Shaping a nanobody against a bacterial acetyltransferase

A glutamate on a strand of this bacterial acetyltransferase offers a negative charge, with an arginine and a small hydrophobic patch nearby. The structures and outcomes described here all come from computational prediction, judged at the interface, and none is measured.

Target sequence: MSSNPSPALPTVPVLETSRLLMRAFQATDFPALLAMCQEPDYYRYLTPGPLPGEEVWKLLLRSAGLWAVVGYGSWAIEEKATGQFIGSAGFLYLKRDLDPPLGEAPEMGWVLAPAAHGKGYATEAVAAAIAWGEVYFNHARTVCIINPENKASLRVAEKFGYREYARTTYHDGPIVLLERAGRAG

Starting nanobody: QVKLEESGGGSVQAGGSLRLSCAASGHIDGNSNMGWFRQVPGKEREGVARIFLSLGSTWYADSVRDRFTISQDNAKNTVYLQMNSLKLEDTAIYYCTLKPLTYRVLSSSAFVWGQGTQVTVSS

This is the structural model for those sequences.
């Protein structure tokens, strides 16, 4: 029996799919996350350009902070066959300065390294995250925000029942606000 | 720190069987993934089989599905890979791995790798 340990970090639930392991972010994910953030196909719809290392480190810390402070967050996605970090999926609560505001709804988000595109991995990861969220949020409404030119992400969102309810601008770029309706539990 | 000790490799004729063992020393968080990767010299390492220790759920690469079985003995902190119907293509160095799946503040959890054991399948 282990001794009385120091206070532990919140446990991030592990999700498994046929090809993916969805787990807590770890500091060793930083080199792969940094490399991903330098790819034009990654940042085209997310940031004005590649993120410097300090900003990528903050992004990694934010993922851990969401679980610790909010009680839910995003997962690091690992491809089982290679053991490599290939992206992230999960729920965010970021206090975005939006009009209309997102309110209290959890925000579903996902991003994959460009080398992982075209393999159905986004659908596979989002399916697992949504299945977890149905239980955790007791079937509550969730939202996502997507650049309207990001057709691939719009198709994934629509596949899981997200429907557009508004359009606006955010950080000088267009976004579509989508919602997945809640239901009585 | 966790150390992994592999055994059970060797030479076998095609169609034969081998059983690999991997014993972990030290404390193992049940929220850990153990398993096997293999590497043919000059090629990338590839995952063979993995097991999530707390739930016992397993994963297999398509190339070994239905021929290989991963299992655990929690009392001995040991995982086994039963390799049946071995093919020439299974010749590789097999590495036992452990991946703790929790956050760490100062260090990140990475794959812990064994030293590897050679499996050679001959005609």
């Amino acid at each position: 029996m282990s001794s009385n340990p120091s206070p532990a970090l919140p446990t991030v639930p592990v999700l498994e799919t046929s090809r993916l392991l969805m787990r807590a972010f770890q500091a060793t994910d930083f080199p792969a996350l940094l490399a991903m953030c330098q790819e034009p196909d990654y940042y085209r719809y997310l940031t004005p350009g590649p993120l410097p290392g300090e900003e990528v480190w903050k992004l990694l810390l934010r993922s851990a902070g969401l679980w610790a402070v909010v009680g839910y967050g995003s997962w690091a996605i690992e491809e089982k066959a290679t053991g490599q970090f290939i992206g992230s999926a999960g729920f965010l609560y970021l206090k975005r300065d939006l009009d209309p505001p997102l309110g209290e709804a959890p925000e579903m988000g996902w991003v994959l390294a460009p080398a992982a595109h075209g393999k159905g991995y986004a659908t596979e990861a989002v399916a697992a995250a949504i299945a977890w969220g149905e239980v955790y949020f007791n079937h509550a409404r969730t939202v996502c925000i997507i650049n309207p030119e990001n057709k691939a992400s719009l198709r994934v969102a629509e596949k899981f029942g997200y429907r557009e309810y508004a359009r606006t601008t955010y950080h000088d770029g267009p976004i579509v606000l989508l919602e997945r309706a809640g239901r009585a539990g | 720190q966790v150390k992994l000790e592999e055994s059970g490799g060797g030479s076998v004729q095609a169609g034969g069987s081998l059983r690999l063992s991997c014993a972990a020393s030290g404390h193992i968080d049940g929220n850990s993934n153990m398993g096997w990767f293999r590497q043919v010299p000059g090629k990338e390492r590839e995952g063979v089989a993995r097991i999530f220790l707390s739930l016992g759920s397993t994963w297999y690469a398509d190339s070994v599905r239905d021929r290989f079985t991963i299992s655990q003995d929690n009392a001995k902190n040991t995982v086994y890979l039963q390799m049946n119907s071995l093919k020439l293509e299974d010749t590789a160095i097999y590495y036992c791995t452990l991946k703790p799946l929790t956050y760490r503040v100062l260090s990140s959890s990475a794959f812990v790798w064994g030293q590897g054991t050679q499996v050679t399948v001959s005609s």

Numbering runs sequentially along each chain, not by an antibody scheme. At the start, the binder's Arg50 and Lys99, in its CDR2 and CDR3 loops, form salt bridges with that glutamate, Glu78. The binder's Leu101 rests against the target's Val14 and Leu21.

Is the binder worse after changing threonine 102 to glutamine? Yes, it is predicted to bind worse, so Thr102 stays. This CDR3 residue hydrogen bonds through its backbone to the target's Gln26. Glutamine has the same backbone, and the variant cannot be placed reliably, so the cause is unclear.

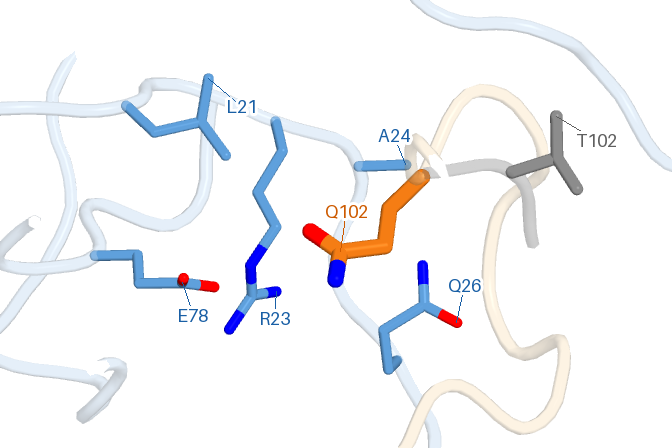
Threonine 102 (gray) to glutamine (orange), with target residues in blue, including Ala24 and Gln26. Throughout, dashed lines are the polar contacts of just the one model drawn; only those that persist from model to model count as bonds in the text.

Is serine 108 to glycine a neutral replacement? No, it is predicted to be beneficial, and it is carried forward. In CDR3, Ser108 only grazes the target's Thr28, and glycine makes no lasting contact. The benefit may come from letting the loop bend more freely.

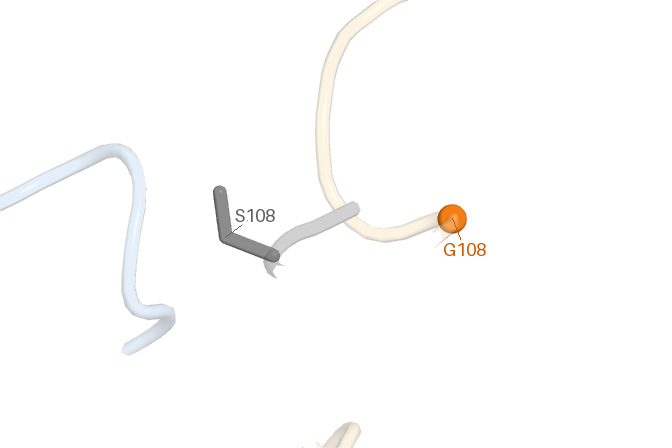
Serine 108 to glycine, with the old binder laid onto the new pose.

Would ordering tryptophan 59 to glutamine with lysine 99 to serine improve on the best design so far? No, the prediction is a far worse binder, with no dependable pose. In CDR2, Trp59 lies against the target's Lys80 and Ala81 and hydrogen bonds to its Ser18 backbone, while the binder's Lys99 pairs with Glu78. Losing the broad ring, the charge or both could be responsible.

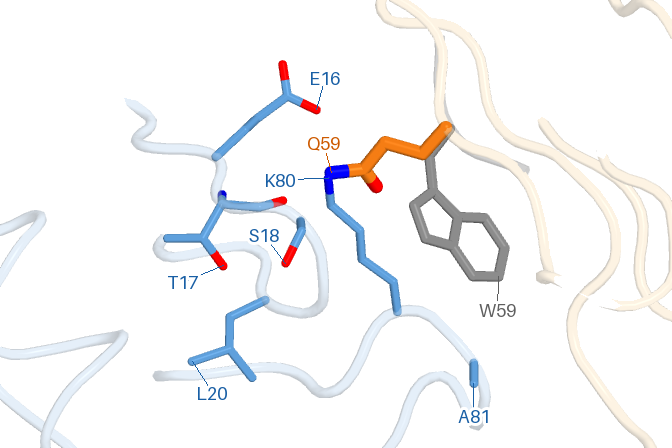
Tryptophan 59 to glutamine, laid onto the earlier pose beside the target's Ser18, Lys80 and Ala81.

What is the expected effect of alanine 110 to glycine? It is expected to enhance binding greatly, and it joins Gly108 in the design. Ala110 presses on the target's Thr28, whereas glycine only brushes it, and the binder's Lys99 gains a hydrogen bond to the target's Gln26. Removing the methyl group may let CDR3 settle more comfortably.

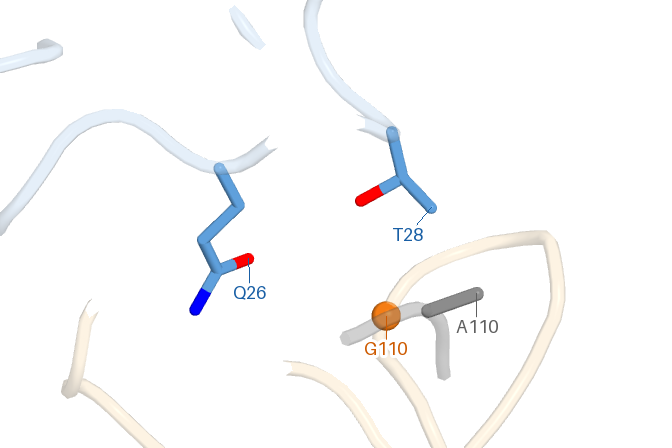
Alanine 110 to glycine, near the target's Gln26 and Thr28.

Is the binder worse than the best design so far after serine 109 to glycine? Yes, it is predicted to bind far worse. Ser109 skims the target's Thr28, and glycine skims both Gln26 and Thr28, which explains little. Three consecutive glycines may leave CDR3 too loose.

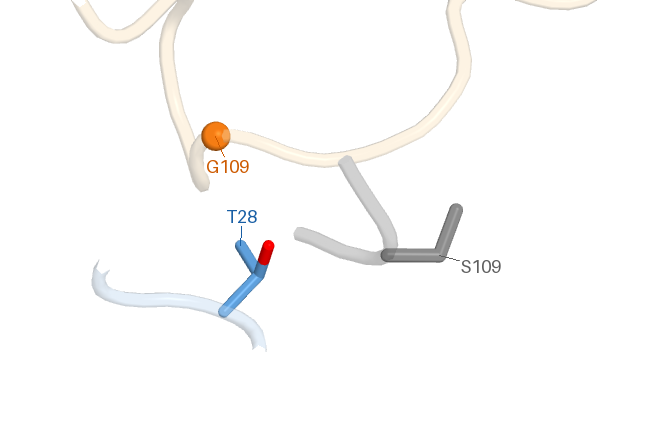
Serine 109 to glycine near the target's Thr28, with the old binder laid onto the new pose.

Is arginine 50 to serine neutral as far as binding goes? No, it is computed to be highly detrimental, and the pose becomes uncertain. Arg50 reaches both the target's Glu78 and its Lys80 backbone. Short, uncharged serine probably cannot supply either the salt bridge or the hydrogen bond.

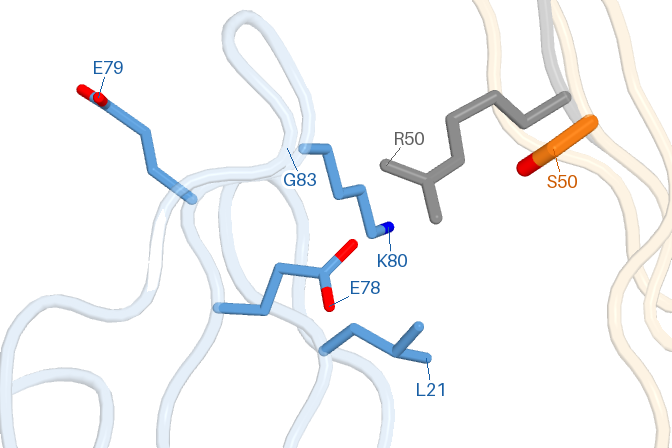
Arginine 50 to serine, with the target's Glu78 and Lys80.

Would glycine 108 to threonine give a better binder? No, a far worse one is predicted. Both residues lightly touch the target's Thr28 in this round, but the binder's Leu101 loses its packing against the target's Arg23. Glycine, serine and threonine together suggest that bulk at 108 disturbs the loop.

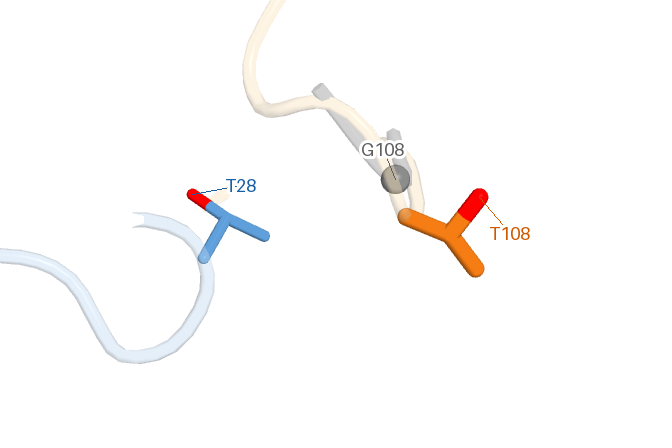
Glycine 108 to threonine, beside the target's Thr28.

What should we expect from proline 100 to histidine? It is expected to diminish binding sharply. This CDR3 position keeps its backbone hydrogen bond to the target's Gln26, but the binder's Arg50 loses its bond to the target's Lys80 backbone. Proline's rigid ring may hold a shape that other contacts depend on.

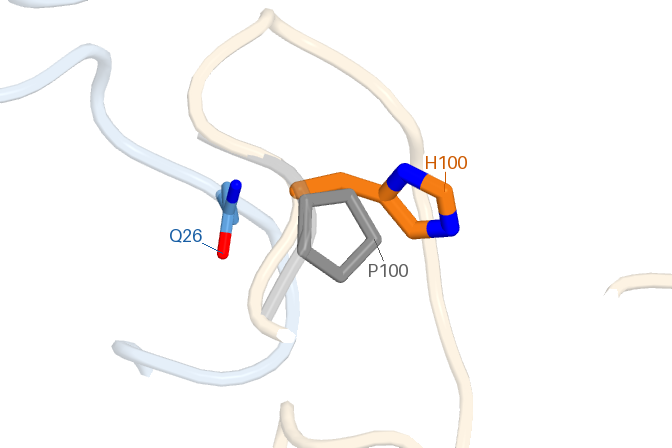
Proline 100 to histidine, beside the target's Gln26.

Is the binder worse after tyrosine 103 to glutamine and glycine 110 to serine? Yes, its modelled binding is far worse, and its placement is unreliable. Tyr103 nestles among the target's Leu9, Val12, Ala24 and Ala64, a nonpolar surface likely to suit a ring better than an amide. Serine also restores a side chain where removing one helped, so either replacement could be at fault.

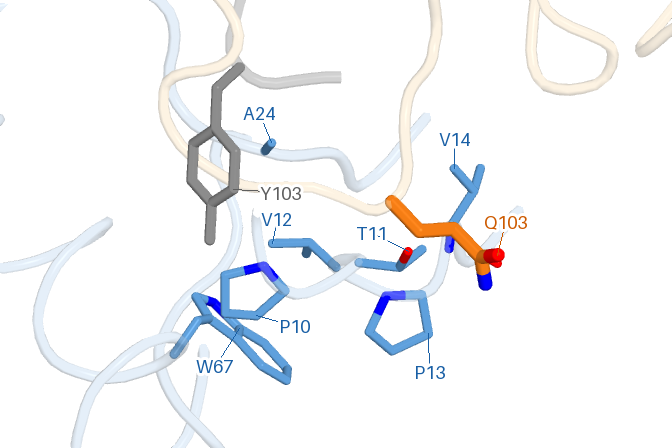
Tyrosine 103 to glutamine, laid onto the earlier pose near the target's Val12, Ala24 and Trp67.

Is lysine 99 to leucine a neutral change? No, it is predicted to be very detrimental, leaving no trustworthy pose. Lys99 lies along the target's Arg23 despite their like charges, hydrogen bonds to Gln26 and forms a salt bridge with Glu78. Leucine can make neither polar contact, which suggests that they outweigh any repulsion.

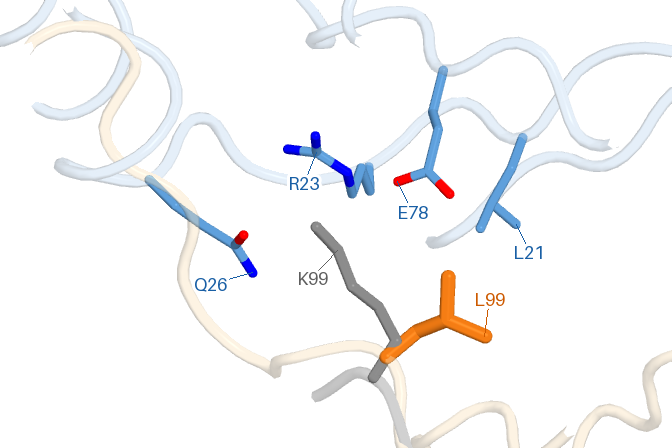
Lysine 99 to leucine, laid onto the earlier pose with the target's Arg23, Gln26 and Glu78.

Would ordering leucine 101 to tyrosine with threonine 102 to aspartate give a better binder? No, the computed result is far worse, with no clear docking position. Leu101 fits against the target's Val14, Leu21 and Arg23, where tyrosine may be too large. Aspartate adds a charge beside the backbone bond to the target's Gln26. This round cannot separate the two effects.

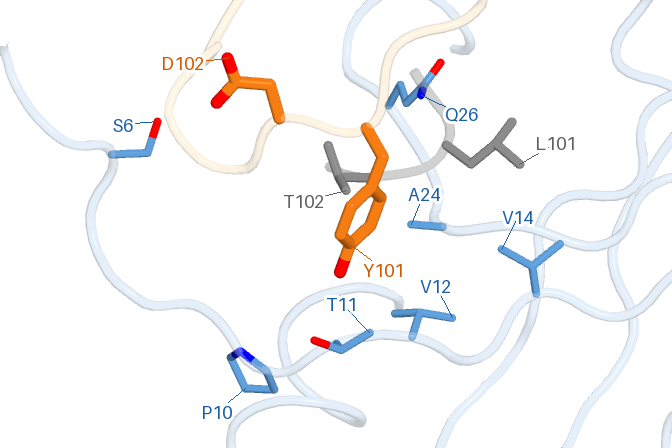
Leucine 101 to tyrosine and threonine 102 to aspartate, laid onto the earlier pose near the target's Val14, Ala24 and Gln26.

What is the expected effect of phenylalanine 52 to leucine with leucine 101 to methionine? The pair is expected to diminish binding greatly. In CDR2, Phe52 covers the target's Val14 and Glu16, which leucine hardly reaches. Met101 keeps the partners of Leu101, while the binder's Lys99 gains packing against the target's Glu78 but loses its bond to Gln26. Thinner packing at 52 is a plausible cause, though it is not tested alone.

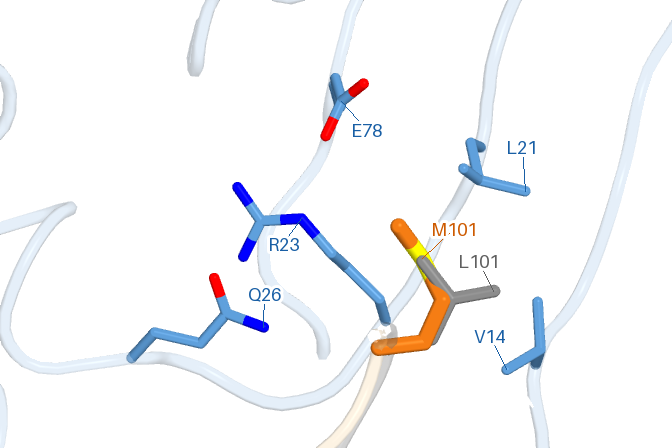
Leucine 101 to methionine, with the target's Val14, Leu21 and Arg23.

Is the binder worse after serine 57 to tyrosine and tryptophan 59 to glutamine? Yes, it is predicted to bind far worse and cannot be positioned with confidence. In CDR2, Ser57 hydrogen bonds to the target's Glu16, where tyrosine may not fit. Both variants lacking Trp59 fare badly, hinting that its ring matters, but each carries a second replacement.

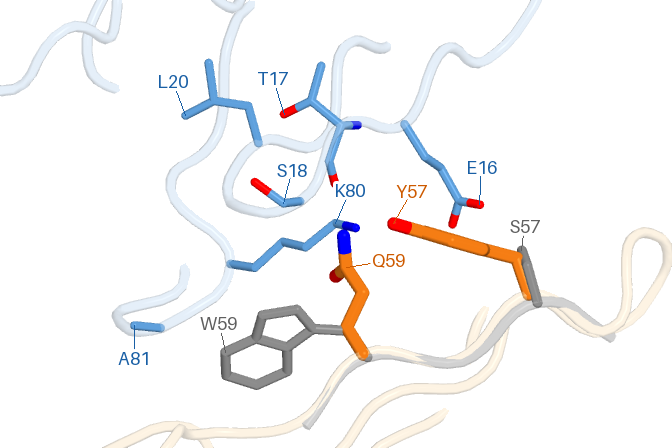
Serine 57 to tyrosine and tryptophan 59 to glutamine, laid onto the earlier pose near the target's Glu16, Ser18 and Lys80.

Is arginine 104 to valine neutral? No, it is modelled as detrimental. Arg104 only grazes the target's Gln26, and valine has no stable contact. Elsewhere, the binder's Lys99 and Thr102 lose their bonds to Gln26, and Tyr103 leaves the target's Val12. New contacts from Lys99 to the target's Glu78 and from Leu101 to its Ala24 apparently do not compensate.

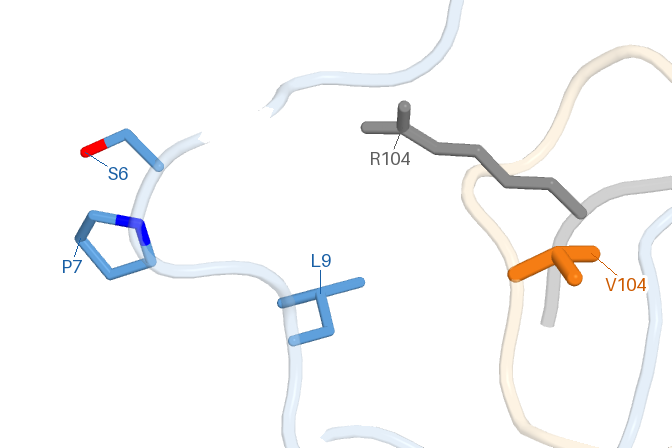
Arginine 104 to valine, with the target's Ser6, Pro7 and Leu9.

Would lysine 99 to arginine with threonine 102 to glutamine improve on the best design so far? Yes, a better binder is predicted, and both are kept. Arg99 retains all of lysine's contacts. Gln102 keeps the backbone bond to the target's Gln26, leans on Thr11 and hydrogen bonds to the Val12 backbone. The binder's Leu101 and Tyr103 gain bonds to the target's backbone at Ala24 and Pro10, respectively. Gln102 alone hurt the starting design, so its value may depend on Arg99 or the glycines added since.

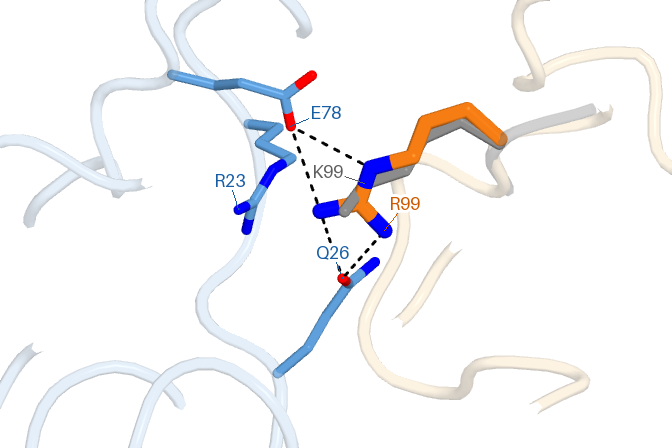
Lysine 99 to arginine, with the target's Arg23, Gln26 and Glu78.

The best design overall carries Arg99, Gln102, Gly108 and Gly110, and is predicted to bind far better than the start, with a confidently modelled interface.

Final sequence: QVKLEESGGGSVQAGGSLRLSCAASGHIDGNSNMGWFRQVPGKEREGVARIFLSLGSTWYADSVRDRFTISQDNAKNTVYLQMNSLKLEDTAIYYCTLRPLQYRVLSGSGFVWGQGTQVTVSS

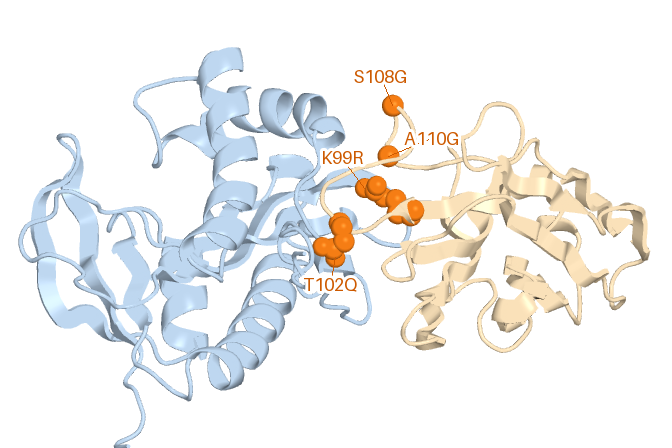
The whole final complex, with the target pale blue, the binder pale orange and side chains that differ from the start as orange spheres.

The predictions favor long, positive side chains at binder positions 50 and 99, facing the target's Glu78. They favor leucine at 101 on the hydrophobic patch, aromatic rings at 52, 59 and 103, and a small polar residue at 57, although that evidence comes from paired replacements. In the final setting, glutamine at 102 extends the hydrogen bonding to the target's backbone.

Within CDR3, the predictions also favor glycine at 108 and 110 while keeping Pro100, Arg104 and Ser109, probably for loop shape. Avoid removing either positive partner of Glu78, adding bulk at 108, or assuming that a residue with little target contact is free to change.